How can a small helical protein cover a surface rich in leucine, methionine and phenylalanine while also accommodating the polar and charged groups scattered across it? That is the problem this site poses to a 67-residue minibinder. The target is an HTH tetR-type domain-containing protein from Leucobacter.

Target sequence: MRHTRLSLTENARRLTAKHGMNGFTVEELCEIVGISRRTFFNYFHTKEDAIIGRPSDAISDELAEWFVARGTGDAELGPALMNDLVEVSWRSFDEMLQITGSLTDMHALLEKEPEFMTRLIRENKAQHEMVRALIAKREGLEPEDPRVQLALMSLMPIVLTAAGHYFATVGSGAEPVSMRGVLEETLAQVRRLFRDPDAPIGGASPNP

Starting binder: PPTREELRNALPAFLNTTTTFVFLVELSARKIREMIESGEPIDEKRLRAHISIATESAEALADNFRA

Here is the predicted structure of the unmutated complex.
Amino acid sequence: MRHTRLSLTENARRLTAKHGMNGFTVEELCEIVGISRRTFFNYFHTKEDAIIGRPSDAISDELAEWFVARGTGDAELGPALMNDLVEVSWRSFDEMLQITGSLTDMHALLEKEPEFMTRLIRENKAQHEMVRALIAKREGLEPEDPRVQLALMSLMPIVLTAAGHYFATVGSGAEPVSMRGVLEETLAQVRRLFRDPDAPIGGASPNP
Amino acid sequence: PPTREELRNALPAFLNTTTTFVFLVELSARKIREMIESGEPIDEKRLRAHISIATESAEALADNFRA
């Protein structure tokens, strides 16, 4: 059964793509989804917010708590951080697959109502800052610490490569690939690129 | 300081918007290719819209790398 919040976003995008922003009312949207106007405002402040969508339905509270709790708080970043970021990433992406048709509607809506692009860009920037805060909280660092920014910057090419590969194959009509598998393979490839060929294995040196 | 709810949603929201921009670049490029390969007269307004969606999405993705 589809979450009410996802259904509102899916239908709002479809209606906007077909009729434009002013071509339907909140009341009409609510009737389609089968909820009251009061229930709609529990999820979104405005019709525009429903169209843009909020990703609060992408992961559980338990997964977010799991991520933060895995930090040691000793201000030393290690490969466990990247493994855990990839783990959360593919789980969030699985939710998005359930509404893939709404991404096509988002594209059609942006063709008709280009002002929403500015809203998406603003939302992306706000979320970037919040992810920085999340990593900092996990690691016991300040959000402004350069190591926090480096961790965030290191995640982005992994996600971008995986998403680009995935959507190119979906658009071609090919069989779907595992997003988890693509993300894990991409991370492994990045690690091979950064491996120091001259580094000692194991690292321990005997004492004289 | 961010609330617990804001922190809970930060990574999924960032991944969702990032994935959305990747999808928009890919679909816009596909639409442009289809328009060119169709043999039909080019609708310049639609072509400009697809180019704008692709370039603005790509710029948003690139901005994630800025400090």
């Amino acid at each position: 059964m589809r979450h009410t919040r996802l259904s509102l976003t899916e239908n709002a995008r479809r209606l906007t793509a077909k009729h434009g922003m002013n071509g339907f009312t909140v009341e009409e949207l609510c009737e389609i989804v089968g909820i009251s106007r009061r229930t709609f405002f529990n999820y979104f402040h405005t019709k525009e917010d429903a169209i843009i969508g909020r990703p609060s339905d992408a992961i559980s509270d338990e997964l977010a708590e799991w991520f933060v709790a895995r930090g040691t708080g000793d201000a030393e970043l290690g490969p466990a951080l990247m493994n855990d970021l990839v783990e959360v990433s593919w789980r969030s992406f699985d939710e998005m697959l359930q509404i893939t048709g709404s991404l096509t509607d988002m594209h059609a809506l942006l063709e008709k109502e280009p002002e929403f692009m500015t809203r998406l860009i603003r939302e992306n920037k706000a979320q970037h800052e919040m992810v920085r805060a999340l990593i900092a909280k996990r690691e016991g660092l300040e959000p402004e610490d350069p190591r926090v920014q480096l961790a965030l910057m290191s995640l982005m090419p992994i996600v971008l490569t995986a998403a680009g590969h995935y959507f190119a194959t979906v658009g071609s009509g090919a069989e779907p690939v595992s997003m988890r598998g693509v993300l894990e393979e991409t991370l492994a490839q990045v690690r091979r690129l950064f491996r120091d060929p001259d580094a000692p294995i194991g690292g321990a040196s005997p004492n004289p | 300081p961010p609330t617990r709810e804001e922190l809970r949603n930060a990574l999924p929201a960032f991944l969702n918007t990032t994935t959305t921009f990747v999808f928009l670049v890919e679909l816009s490029a596909r639409k442009i290719r289809e328009m060119i390969e169709s043999g039909e007269p080019i609708d310049e307004k639609r072509l400009r819209a697809h180019i704008s969606i692709a370039t603005e999405s790509a710029e948003a993705l690139a901005d994630n790398f800025r400090a």

All structures and binding outcomes here are computed estimates, and none has been measured. Each design makes swaps in the binder and is compared with the parent sequence, meaning the best one so far.

Does p.Ala10Leu/Glu56Tyr/Ala67Phe disrupt the binder's association with the target?

Result: Yes, predicted association is weaker, and the parent sequence stays. Tyr56 adds target Ile121, and Phe67 settles against target Pro146, Gln149 and Met153. Leu10, however, loses alanine's contact with target Val131, so a larger side chain may fit poorly there.

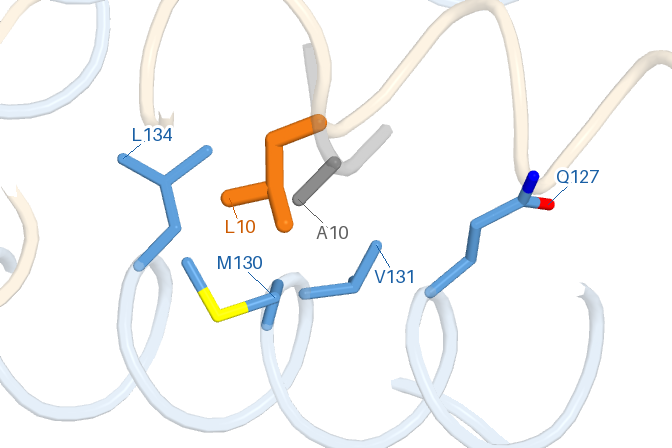
The p.Ala10Leu swap beside target Met130 and Val131, with the old side chain gray, the new one orange and target residues blue. These views use one predicted model apiece and draw its polar contacts as dashes; the description keeps to bonds found in a majority of the models.

Is p.Asn9Arg/Ala10Met/Ser28Tyr affinity-enhancing, affinity-reducing or affinity-neutral?

Result: Strongly affinity-reducing, by prediction. Arg9 remains peripheral, and Met10 trades target Val131 for Gln127. Tyr28 keeps serine's hydrogen bond to target His107, but binder Leu24 and Ile53 lose that histidine, suggesting that the new ring crowds its neighbours.

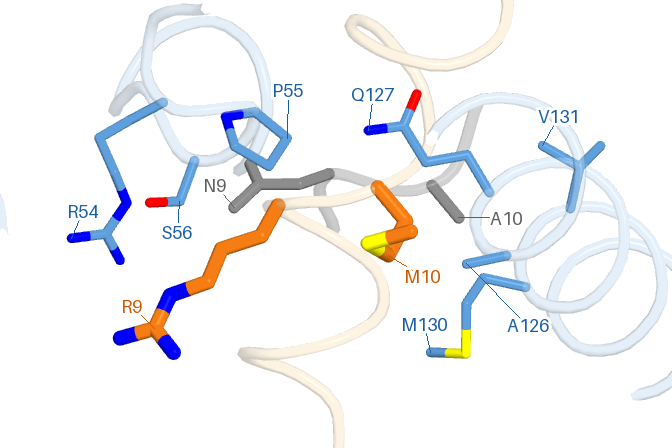
The p.Asn9Arg/Ala10Met swaps near target Arg54, Ser56, Gln127 and Met130.

Does p.Pro12Leu/Arg46His/Ile53Leu weaken or strengthen binding?

Result: It greatly weakens predicted binding. In the parent sequence, Pro12 rests on target Ala58 and Ile59, Arg46 pairs with target Glu111, and Ile53 nestles among target His107, Leu110, Glu111 and Met117. The variant cannot be placed reliably, so its contacts offer no explanation.

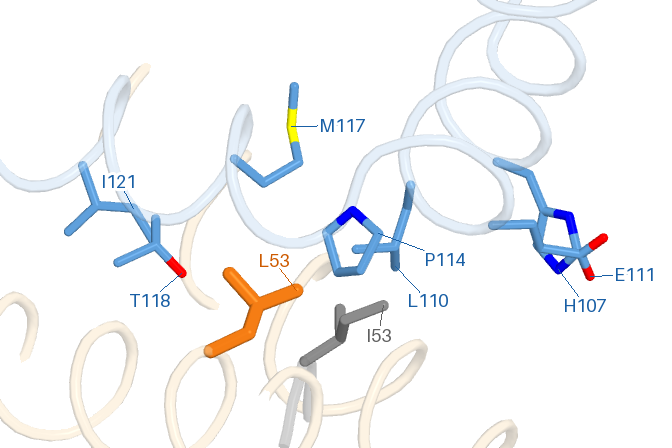
The p.Ile53Leu swap with target His107, Leu110, Glu111 and Met117.

Would one anticipate p.Leu7Tyr/Leu11Met/Ile53Phe binding less well than the parent sequence?

Result: Yes, predicted binding is weaker. Each swap sheds packing partners: Tyr7 loses target Leu134, Met11 loses target Leu85, and Phe53 loses target His107 and Met117. Shape seems to matter as well as hydrophobicity, though no single swap can be blamed.

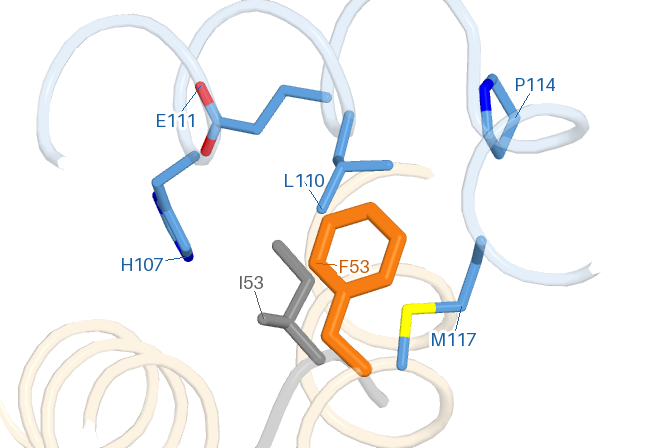
The p.Ile53Phe swap with target His107, Leu110, Glu111 and Met117.

Does p.Ala13Gly/Asn16Ala/Thr19Val disrupt association?

Result: No, predicted association is promoted, and this becomes the parent sequence. Along the first helix, Gly13 largely withdraws from target Gln127, Ala16 retains target Met96, and Val19 meets target Thr100 instead of Phe93, Met96 and Phe167. Removing polar groups from this oily neighbourhood may lower the cost of shedding water.

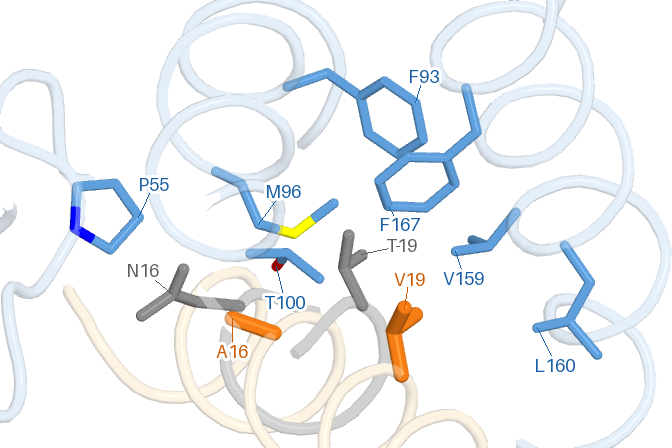
The p.Asn16Ala/Thr19Val swaps near target Phe93, Met96, Thr100 and Phe167.

How should p.Arg8Met/Val19Gln/Arg46Lys be categorised: affinity-enhancing, affinity-reducing or affinity-neutral?

Result: Sharply affinity-reducing in the model, which finds no dependable placement. The swaps remove Arg8, with its salt bridge to target Asp61 and hydrogen bond to the target Ile59 backbone, make position 19 polar again, and shorten the partner of target Glu111. Their separate costs are unknown.

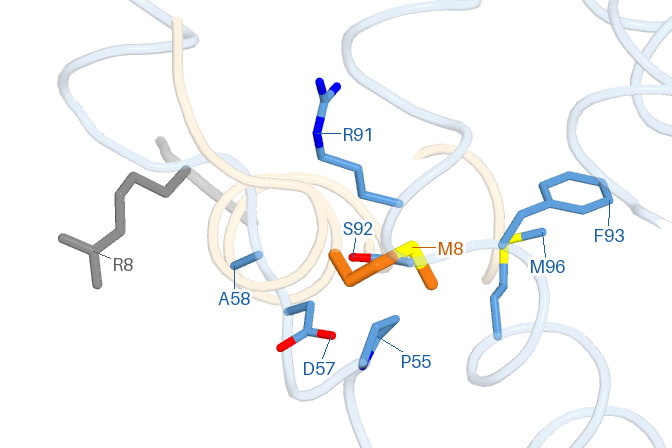
The p.Arg8Met swap, with the variant laid onto the earlier design's pose, near target Pro55, Asp57 and Ser92.

Does p.Glu6Asp/Arg46Lys/His50Tyr weaken or strengthen binding?

Result: Neither; predicted binding is steady, and the swaps are not kept. Asp6 still lies against target Met130. On the second helix, Lys46 loses the salt bridge to target Glu111 while Tyr50 gains packing against target His107, possibly compensating.

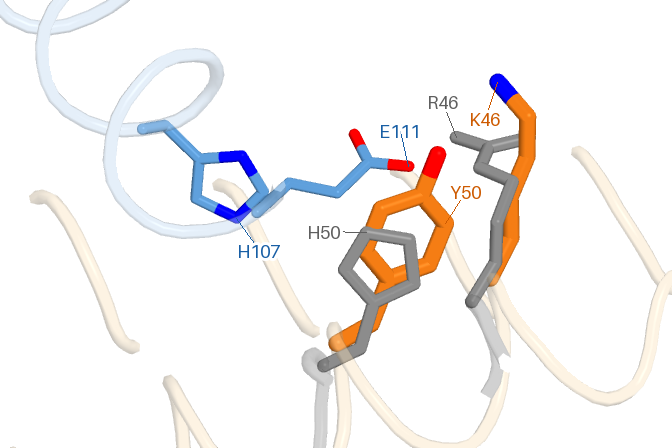
The p.Arg46Lys/His50Tyr swaps beside target His107 and Glu111.

Would one expect p.Leu27Glu/Glu56Lys/Ala67Ser to bind less well than the parent sequence?

Result: No, better binding is expected, and all three swaps carry forward. Glu27 and Lys56 keep their predecessors' target partners, His107 and Met117, while Ser67 only grazes the surface. Elsewhere, binder Val19, Phe23 and His50 gain target Phe93, Thr104 and Glu111, respectively. The helices may seat better, but the contacts do not reveal which swap is responsible.

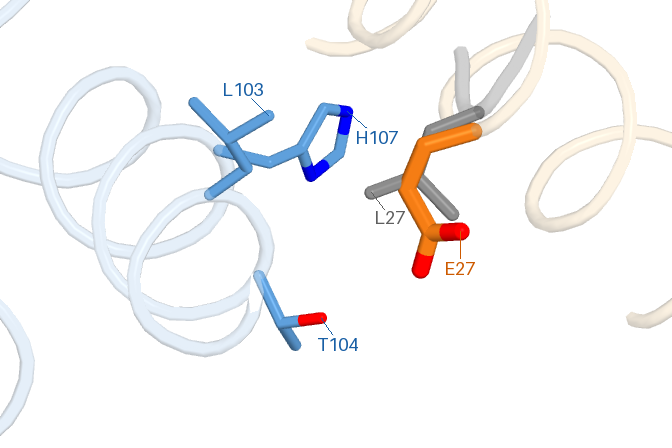
The p.Leu27Glu swap near target Leu103, Thr104 and His107.

Does p.Leu7Glu/Gly13Ala/Val19Phe disrupt association?

Result: No, computed association is essentially unaffected, so the parent sequence stands. Glu7 retains target Met130, and Ala13 leans on target Pro55 and Gln127. Phe19 keeps target Phe93 and exchanges Phe167 for Ser89, Val159, Ala163 and Met179. There appears to be room for a ring, although losses elsewhere, including binder Arg4's salt bridge, may offset any benefit.

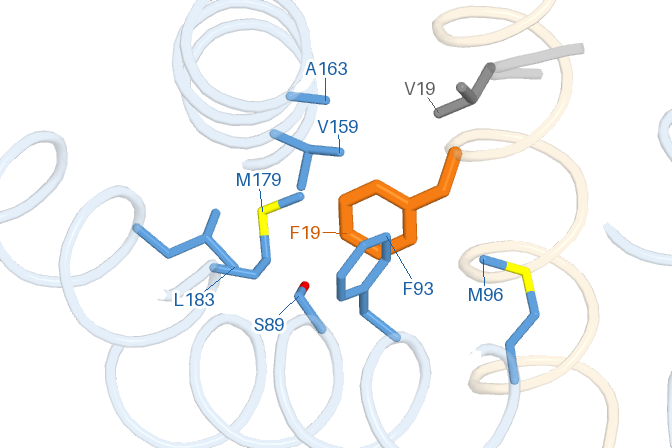
The p.Val19Phe swap among target Ser89, Phe93, Val159, Ala163 and Met179.

Is p.Phe14His/Ser28Tyr/Ser67Tyr affinity-enhancing, affinity-reducing or affinity-neutral?

Result: Severely affinity-reducing, as modelled. His14 forms hydrogen bonds to target Asn124 and His128 but gives up phenylalanine's packing with target Leu152, Met153 and Met156. Polar bonds may not repay that lost burial. Tyr67 remains marginal, while Tyr28 again presses on target His107 and could share the blame.

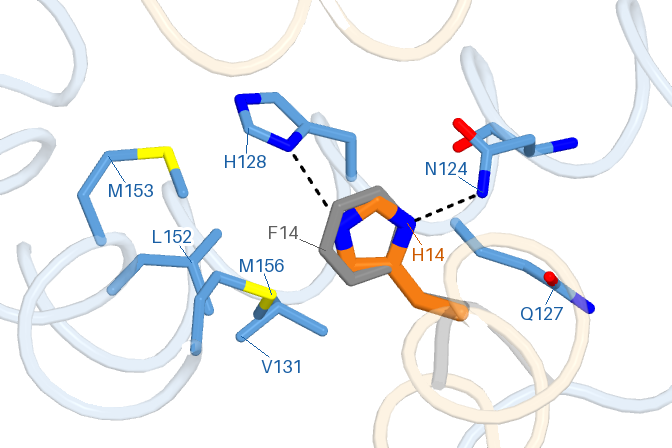
The p.Phe14His swap among target Asn124, His128, Leu152, Met153 and Met156.

Does p.Leu24Met/Glu27Asp/Lys56Thr weaken or strengthen binding?

Result: It weakens predicted binding. Met24 adds target Leu103 and Met106, Asp27 retains target His107, and Thr56 adds target Ile121. Yet binder Thr17 loses its hydrogen bond to target Gln127, and binder Val19 and Phe23 lose target Phe93 and Thr104. Local gains may come at the expense of fit along the helix.

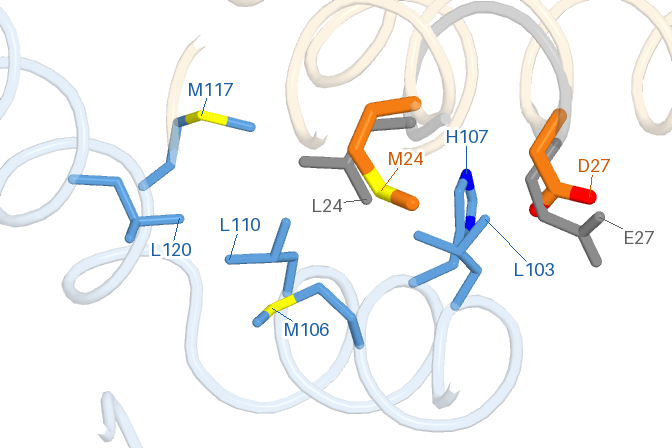
The p.Leu24Met/Glu27Asp swaps near target Leu103, Met106, His107 and Leu110.

Would one expect p.Ala10Arg/Gly13His/Lys56Ala to bind less well than the parent sequence?

Result: Yes, weaker binding is predicted. Arg10 leaves target Met130 for a salt bridge with target Glu62, His13 meets target Pro55 and Gln127, and Ala56 keeps target Met117. The binder shifts, perhaps to accommodate the added bulk, and its Arg4 and Arg8 lose their salt bridges to target Asp61.

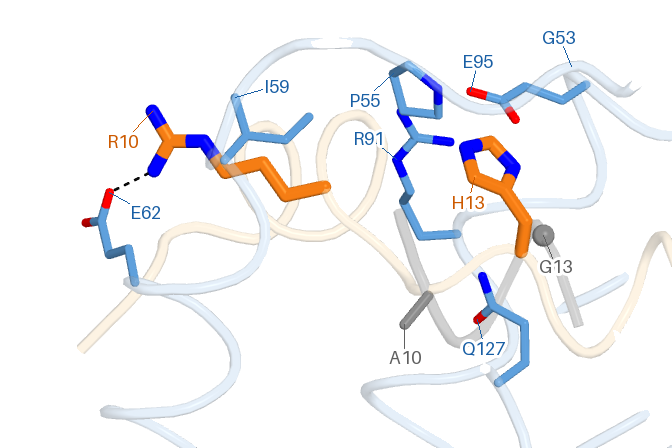
The p.Ala10Arg/Gly13His swaps, with the old binder laid onto the new pose, near target Pro55, Glu62 and Gln127.

Does p.Glu6Asp/Leu24Arg/Glu27Asp disrupt association?

Result: Yes, predicted association is badly disrupted. Asp6 gains a salt bridge to target Arg54, and Asp27 a hydrogen bond to target His107. But where leucine sits snugly against target His107 and Leu110, Arg24 hardly makes contact. A charged group probably suits this largely nonpolar patch poorly.

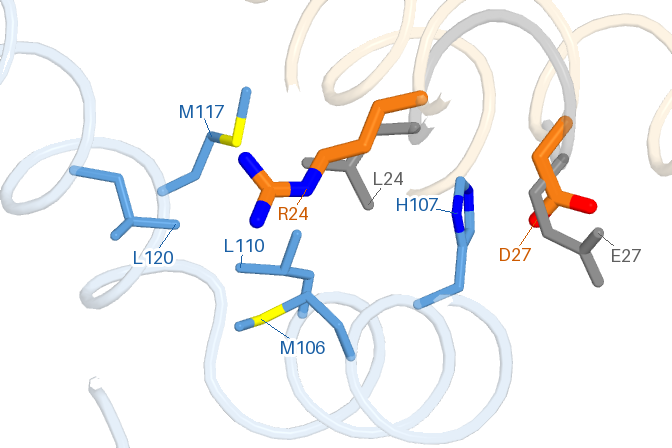
The p.Leu24Arg/Glu27Asp swaps near target Met106, His107, Leu110 and Leu120.

Which category fits p.Arg4Tyr/Asn9Glu/Lys56Tyr: affinity-enhancing, affinity-reducing or affinity-neutral?

Result: Affinity-reducing, by prediction. Tyr4 rests on target Glu65 in place of a salt bridge to target Asp61, Glu9 stays peripheral, and Tyr56 adds target Ile121. Losing positive charge beside an acidic stretch of the target may outweigh the extra packing.

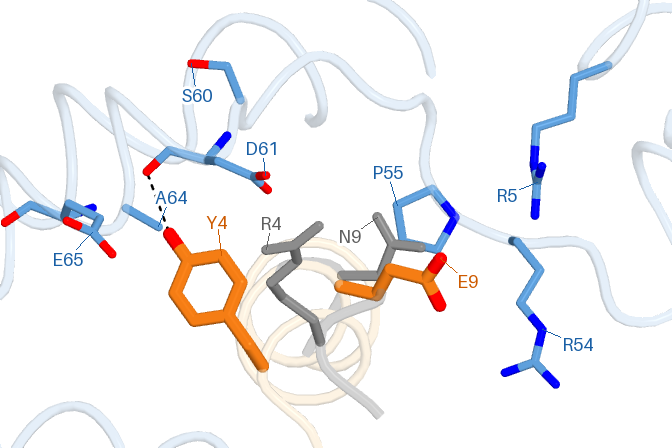
The p.Arg4Tyr/Asn9Glu swaps near target Arg54, Asp61 and Glu65.

Does p.Leu7Val/Phe23Thr/Ser28Glu weaken or strengthen binding?

Result: Neither; modelled binding holds steady, and the parent sequence is retained. Val7 loosens from target Met130, and Thr23 keeps target Leu103 but loses Thr104. Glu28 preserves the hydrogen bond to target His107 and adds packing there. Smaller residues at 7 and 23 thus seem tolerable in this combination.

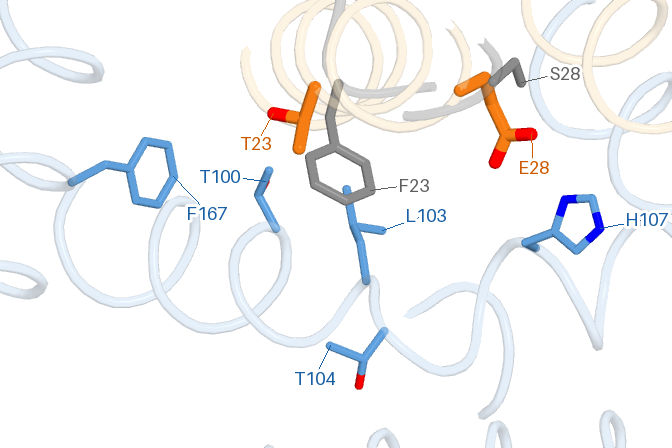
The p.Phe23Thr/Ser28Glu swaps near target Leu103, Thr104 and His107.

Would one expect p.Pro12Leu/Gly13Ala/Glu26Ala to bind less well than the parent sequence?

Result: Yes, weaker binding is expected. Leu12 adds target Ile59 and Ser89, Ala13 meets target Gln127, and position 26 has no lasting target contact either way. Binder Leu11 loses target Ser89 and binder Val19 loses target Phe93, so replacing proline may unsettle neighbouring packing.

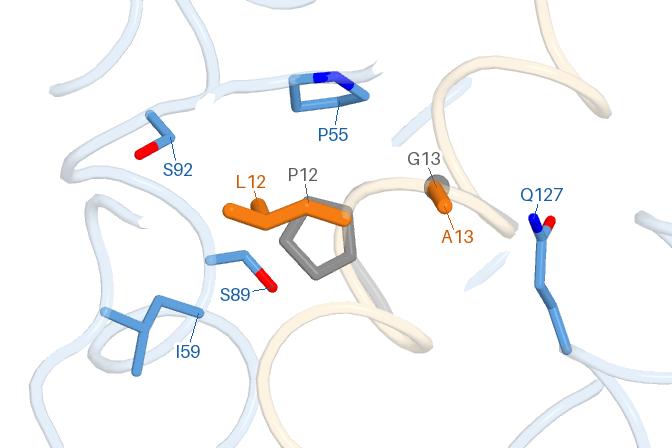
The p.Pro12Leu/Gly13Ala swaps near target Pro55, Ile59, Ser89 and Gln127.

The best design overall is p.Ala13Gly/Asn16Ala/Thr19Val/Leu27Glu/Glu56Lys/Ala67Ser. It is predicted to bind far better than the start, with a confidently modelled interface.

Final sequence: PPTREELRNALPGFLATTVTFVFLVEESARKIREMIESGEPIDEKRLRAHISIATKSAEALADNFRS

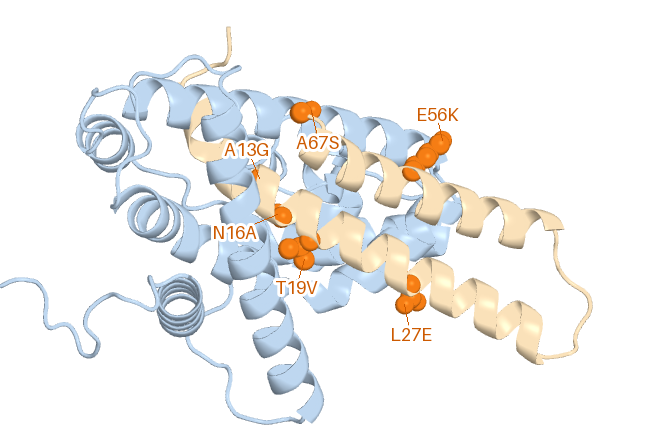
The whole final complex, with the target pale blue, the binder pale orange and side chains that differ from the start as orange spheres.

What does this target want from a binder?

The predictions favour a first helix with a hydrophobic face: Leu11 against target Leu85 and Val131, Phe14 against target Leu152, Met153 and Met156, valine or phenylalanine at 19 against target Phe93, and Leu24 against target His107 and Leu110. Binder Leu15 and Phe21 extend that face, and Ile53 supports it from the second helix.

Around this core, the favoured design pairs Arg4 and Arg8 with target Asp61 and hydrogen-bonds Thr17, Thr18 and Asn64 to target Asn124. It keeps binder positions 10, 13 and 16 small, with proline at 12, glutamate at 27 and lysine at 56.

The predictions discourage bulk at binder position 10, leucine at 12, histidine at 14, arginine at 24, tyrosine at 28, and leucine or phenylalanine at 53. Because the swaps come in groups, each preference is an inference. An added contact seems worth little when the rest of the binder loses its fit.